# Changing a nanobody against a Nif11 domain-containing protein

The target is a Nif11 domain-containing protein from Synechococcales: MASDQFYLFAALASFSTEIQEKLRRVQTPEAILEIAAQHGYEITLEQLSYYADRLNGEHWIWVNKGEAWRKRFFAKERQLDLQSA

The starting binder is a nanobody, numbered sequentially along its chain: QVQLQESGGGLVQAGGSLKLSCTASGLTSSIVIMGWFRQIARKKREFVASIHISTKIINYLDSVKGRFIISRDDAKNTLYLQMNSLKPEDTAVYYCAALSVRRMFSLRDAEIYWGQGTQVTVSS

All structures and outcomes here come from a structural model, so they are plausible predictions that no experiment has checked.

## Design 1

What happens on changing the binder's threonine 55 to valine and alanine 97 to leucine? Thr55, in CDR2, grazes the target's Leu8, while Ala97, in CDR3, rests against the target's Phe15.

Result: The design ranks far lower than the start, which remains the current lead. No reliable binding arrangement is predicted. Leucine may crowd Phe15, though either change could be responsible.

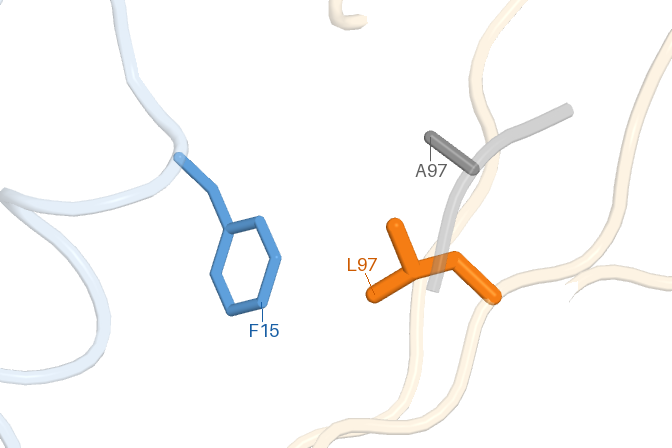
Alanine 97 to leucine near target Phe15, with the old side chain gray, the new one orange and target residues blue. These views use one predicted model apiece and draw its polar contacts as dashes; the text goes by what most predictions agree on, which may be fewer bonds.

## Design 2

How does serine 50 to threonine fare? The binder's Ser50, in CDR2, also lies against target Phe15.

Result: It ranks far lower, and the model cannot place the binder with confidence. Threonine keeps the hydroxyl and adds only a methyl group, suggesting very little spare room here.

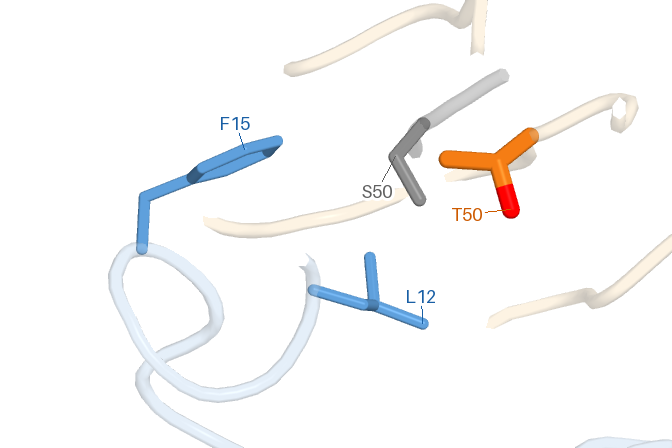
Serine 50 to threonine, beside target Leu12 and Phe15.

## Design 3

What follows from valine 32 to alanine with leucine 99 to tryptophan? The binder's Val32, in CDR1, brushes target Tyr7 and Ala11. Its Leu99, in CDR3, packs against target Ala11 and Phe15.

Result: This pair ranks far below the current lead, with no dependable complex. Tryptophan may be too bulky for leucine's space, but its effect cannot be separated from alanine's.

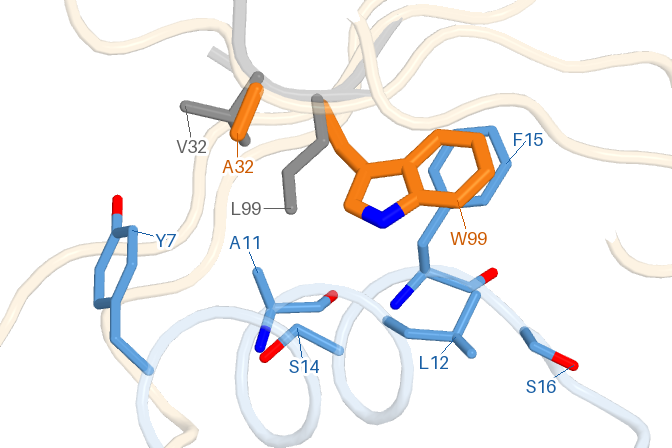
Leucine 99 to tryptophan and valine 32 to alanine, overlaid on the earlier pose, with target Tyr7, Ala11 and Phe15 among the residues drawn.

## Design 4

What about leucine 99 to valine alone, at the binder's contact with target Ala11 and Phe15?

Result: The ranking is far lower, and the binder's placement is uncertain. Valine is also hydrophobic, but it is shorter and branches nearer the backbone, so the site probably needs leucine's reach and shape.

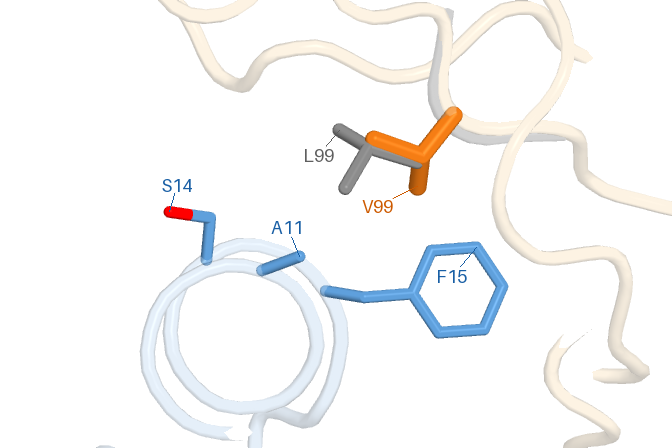
Leucine 99 to valine, overlaid on the earlier pose, near target Ala11, Ser14 and Phe15.

## Design 5

How do valine 32 to leucine and glutamate 111 to lysine do together? The binder's Val32 only skims target Tyr7 and Ala11, and Glu111, in CDR3, makes no lasting target contact.

Result: The design ranks higher and becomes the current lead, carrying both changes forward. Leu32 packs against Tyr7, while Lys111 has no steady partner on the target. A longer hydrophobic side chain reaching the aromatic ring is a plausible explanation, although the charge reversal may contribute.

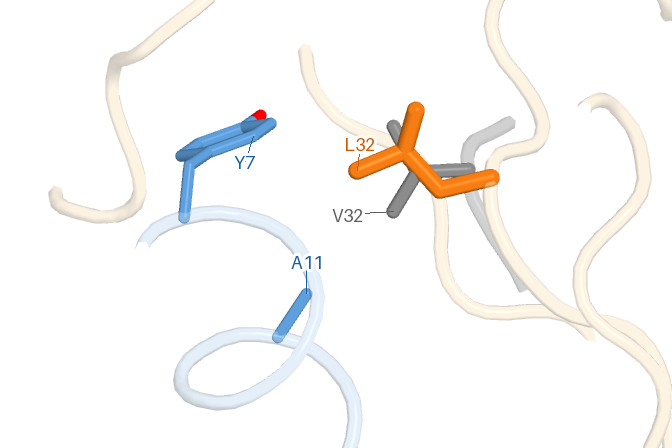
Valine 32 to leucine, near target Tyr7 and Ala11.

## Design 6

What comes of leucine 32 to lysine with asparagine 59 to serine? The binder's Leu32 leans on target Tyr7. Asn59, in CDR2, packs against target His39 and hydrogen bonds to its side chain and backbone.

Result: The pair ranks far lower and yields no trustworthy pose. Serine may be too short to preserve those bonds, and lysine brings charge to a hydrophobic contact. Either could hurt.

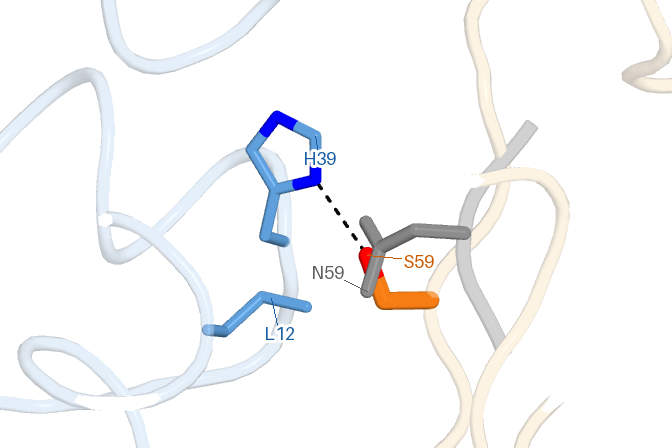
Asparagine 59 to serine, near target Leu12 and His39.

## Design 7

What is the effect of glycine 35 to glutamate with valine 101 to proline? The binder's Gly35, in CDR1, just reaches target Phe15, and Val101, in CDR3, grazes target Tyr7.

Result: This design falls far lower in rank, without a credible complex. Glutamate may force bulk and charge into the space near Phe15, or proline may distort CDR3.

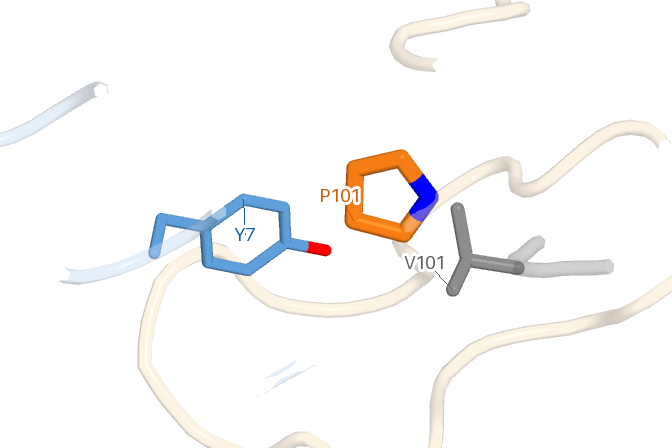
Valine 101 to proline, near target Tyr7.

## Design 8

How does isoleucine 33 to threonine compare? The binder's Ile33, in CDR1, nestles against target Ala11, Leu12 and Phe15.

Result: It ranks far lower, and no convincing arrangement emerges. Threonine is branched like isoleucine but smaller and polar, so it probably covers this hydrophobic stretch of helix poorly.

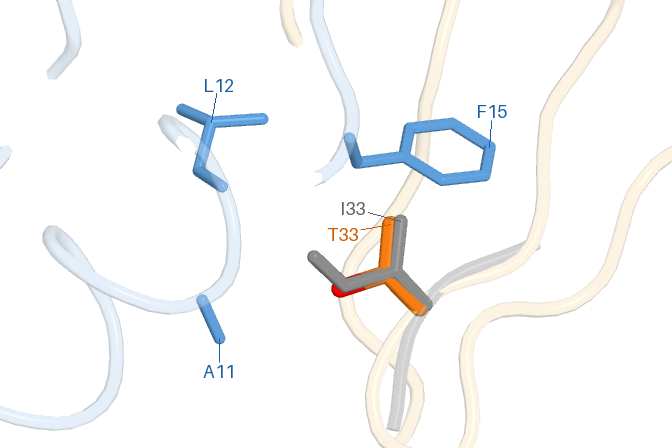
Isoleucine 33 to threonine, overlaid on the earlier pose, with target Ala11, Leu12 and Phe15.

## Design 9

What happens with methionine 34 to tyrosine and phenylalanine 105 to valine? The binder's Met34, in CDR1, is in slight contact with target Phe15. Phe105, in CDR3, packs against target Asp4 and Tyr7.

Result: The design ranks lower than the current lead. Tyr34 still only brushes Phe15, and Val105 holds no steady target contact. Lost packing may matter, or tyrosine may disturb the nanobody's own core.

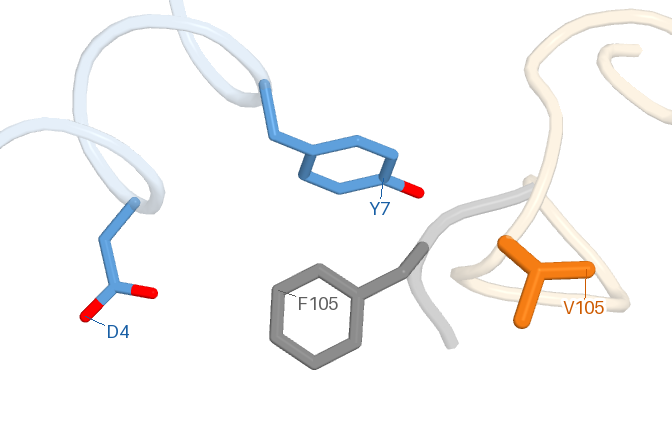
Phenylalanine 105 to valine, near target Asp4 and Tyr7.

## Design 10

What about histidine 52 to asparagine with phenylalanine 105 to glycine? The binder's His52, in CDR2, packs against target Leu8 and Tyr41, hydrogen bonding to Tyr41 and the Leu8 backbone. Phe105 lies against target Asp4 and Tyr7.

Result: This combination ranks higher, and both changes enter the current lead. Asn52 only grazes Leu8 and Tyr41, while the Gly105 backbone hydrogen bonds to Tyr7. The ring at 105 is therefore dispensable in this combination. Glycine may let the loop settle closer, but neither change is tested alone.

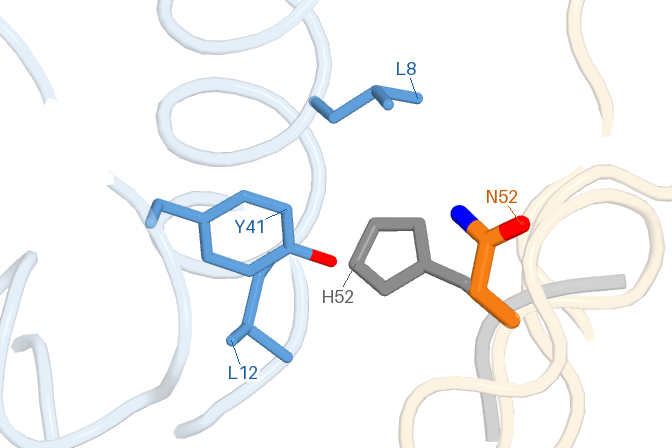
Histidine 52 to asparagine, near target Leu8, Leu12 and Tyr41.

## Design 11

How do isoleucine 33 to leucine and serine 106 to aspartate fare? The binder's Ile33 covers target Ala11, Leu12 and Phe15, while Ser106, in CDR3, brushes target Tyr7.

Result: They rank far lower. Both new residues touch the same partners as before, so the contacts do not explain the drop. Leucine's different branching or aspartate's charge could be involved.

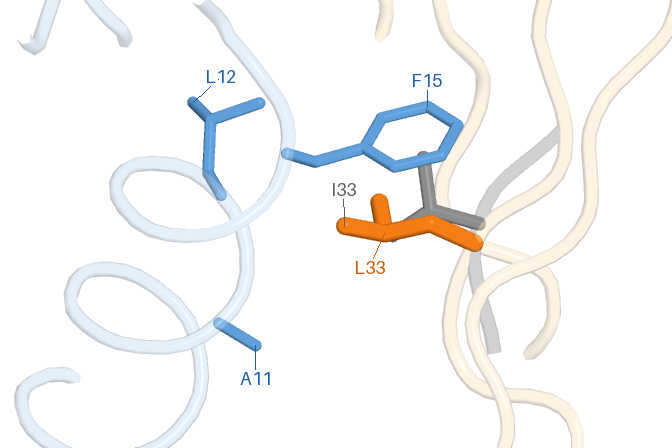
Isoleucine 33 to leucine, with target Ala11, Leu12 and Phe15.

## Design 12

What does threonine 55 to aspartate do? The binder's Thr55 makes only glancing contact with target Leu8.

Result: The design ranks higher and takes over as the current lead. Asp55 packs against target Tyr41 and hydrogen bonds to it. The binder's Asn52 also gains a hydrogen bond to Tyr41, and its Ile57 now meets target Gly40. A carboxylate is a good acceptor for a tyrosine hydroxyl, and probably helps seat CDR2 on this target loop.

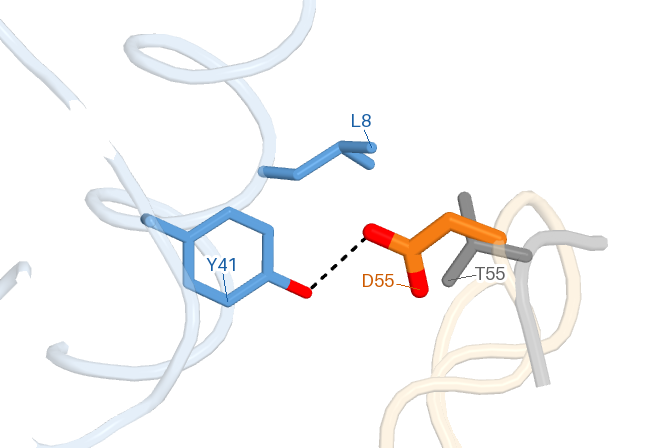
Threonine 55 to aspartate, near target Leu8 and Tyr41.

## Design 13

What follows from serine 50 to aspartate with valine 101 to alanine? The binder's Ser50 sits against target Phe15, and Val101 skims target Tyr7.

Result: The ranking is far lower, with no reliable placement. Charge beside Phe15 is a likely cause, and aspartate, like threonine in design 2, is larger than serine. Alanine's share is unknown.

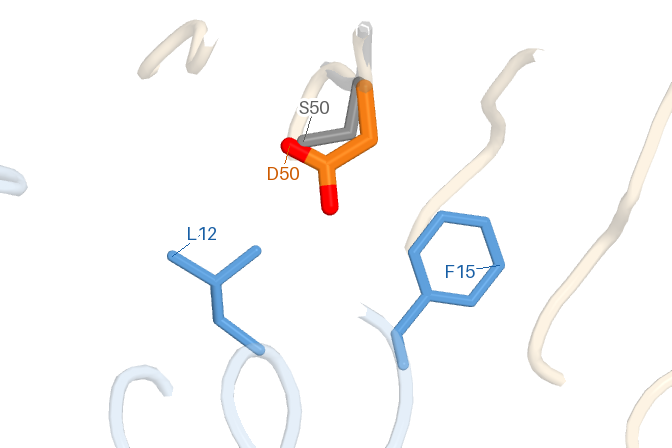
Serine 50 to aspartate, overlaid on the earlier pose, with target Leu12 and Phe15.

## Design 14

How does methionine 104 to proline compare? The binder's Met104, in CDR3, packs against target Tyr7.

Result: It ranks about level with the current lead and is not kept. Pro104 only grazes Tyr7, and the binder's framework Phe47 loses its packing against target Thr17. Those contacts may matter little, or a stiffer loop may offset their loss.

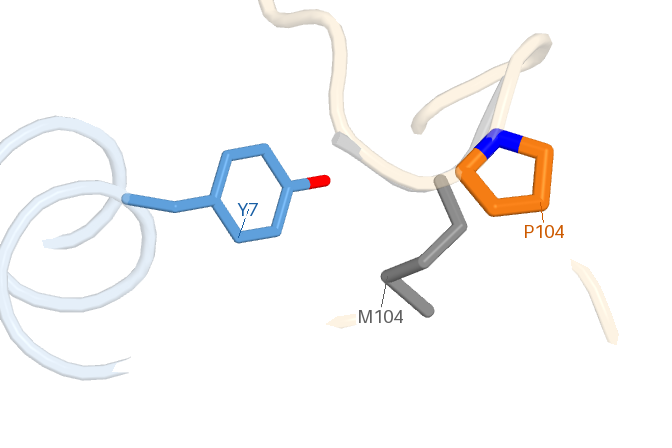
Methionine 104 to proline, near target Tyr7.

## Design 15

What is the effect of alanine 97 to isoleucine, where the binder's small side chain meets target Phe15?

Result: The design ranks far lower, and its pose is unresolved. With leucine in design 1, this suggests that a larger hydrophobic residue takes up space the Phe15 ring needs.

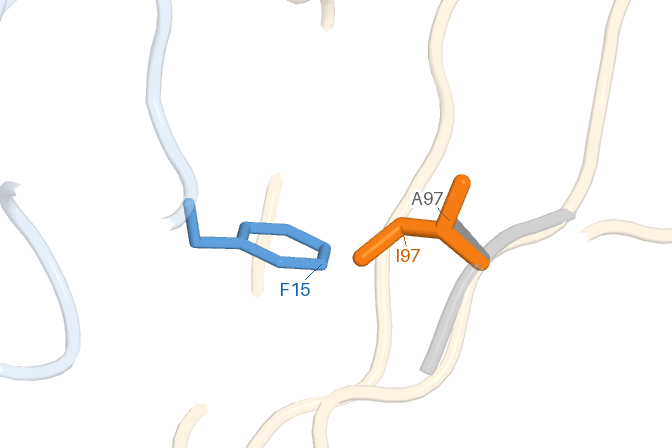
Alanine 97 to isoleucine, overlaid on the earlier pose, beside target Phe15.

## Design 16

What comes of leucine 32 to tryptophan with glycine 105 to valine? The binder's Leu32 now packs against target Tyr7 and Leu8, and the Gly105 backbone hydrogen bonds to Tyr7.

Result: The pair ranks far lower. Trp32 adds target Ala11 to its partners, and Val105 keeps the backbone bond. However, the binder's Phe47, Asp55 and Leu61 lose their packing against target Thr17, Tyr41 and Glu18, respectively. Extra bulk at either changed position may tilt the binder.

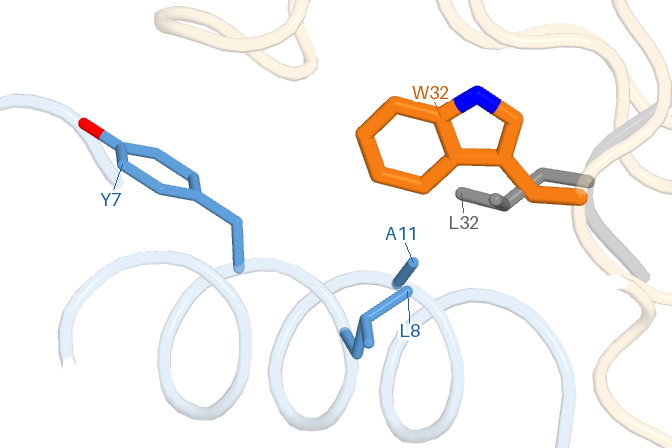
Leucine 32 to tryptophan, with target Tyr7, Leu8 and Ala11.

## Design 17

How does leucine 99 to aspartate fare? The binder's Leu99 lies against target Ala11 and Phe15.

Result: It ranks far lower, with no confidently modelled complex. Aspartate branches like leucine, but burying its charge against nonpolar residues is probably costly. With design 4, this suggests that both shape and hydrophobicity matter here.

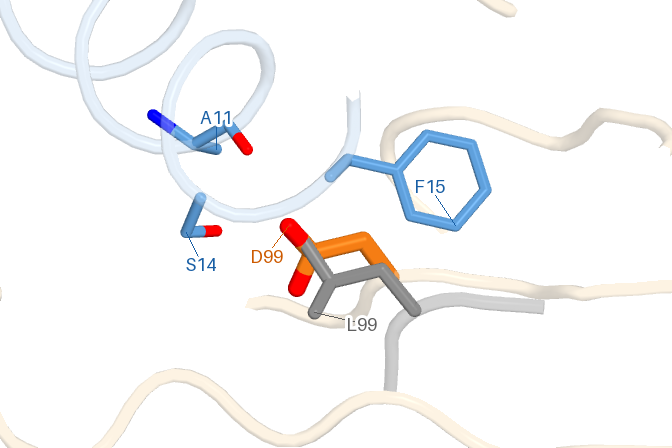
Leucine 99 to aspartate, near target Ala11, Ser14 and Phe15.

## What this target wants from a binder

Design 12 is the best overall, ranking far higher than the start with a confidently predicted interface. It carries Leu32, Asn52, Asp55, Gly105 and Lys111.

Its sequence is: QVQLQESGGGLVQAGGSLKLSCTASGLTSSILIMGWFRQIARKKREFVASINISDKIINYLDSVKGRFIISRDDAKNTLYLQMNSLKPEDTAVYYCAALSVRRMGSLRDAKIYWGQGTQVTVSS

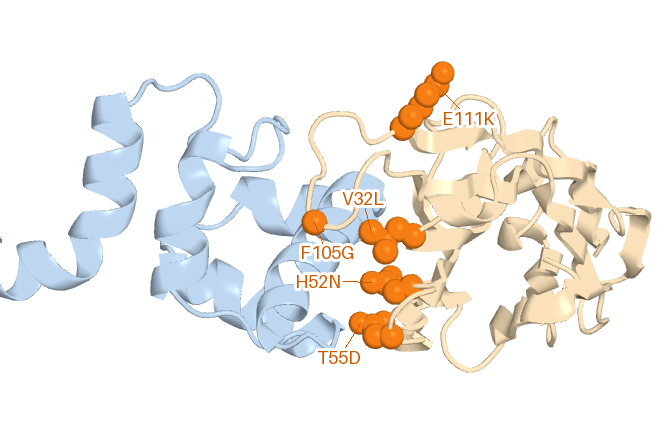
The whole final complex, with the target pale blue, the binder pale orange and side chains that differ from the start as orange spheres.

The predictions favor a closely fitted, largely hydrophobic pocket around target Phe15. The binder lines it with Ile33, Leu99, Ile112 and the framework residues Phe37 and Phe47, while small Ser50 and Ala97 appear to leave room for the ring.

Around target Tyr7, they favor medium-sized hydrophobic side chains, as in the binder's Leu32 and Leu107, and a backbone hydrogen bond from Gly105. The support for Leu32 and Gly105 comes from paired changes, and position 104 tolerates proline.

At the target's loop from His39 to Tyr41, they favor hydrogen-bonding side chains: the binder's Asn59 for His39, and Asn52 and Asp55 for Tyr41, with Ile57 packed alongside. Asp55 is the only gain traced to a single change.

The predictions argue against enlarging binder positions 50 or 97, shortening 33 or 99, or putting charge beside target Phe15. They also caution against adding bulk near Tyr7 at the expense of contacts elsewhere.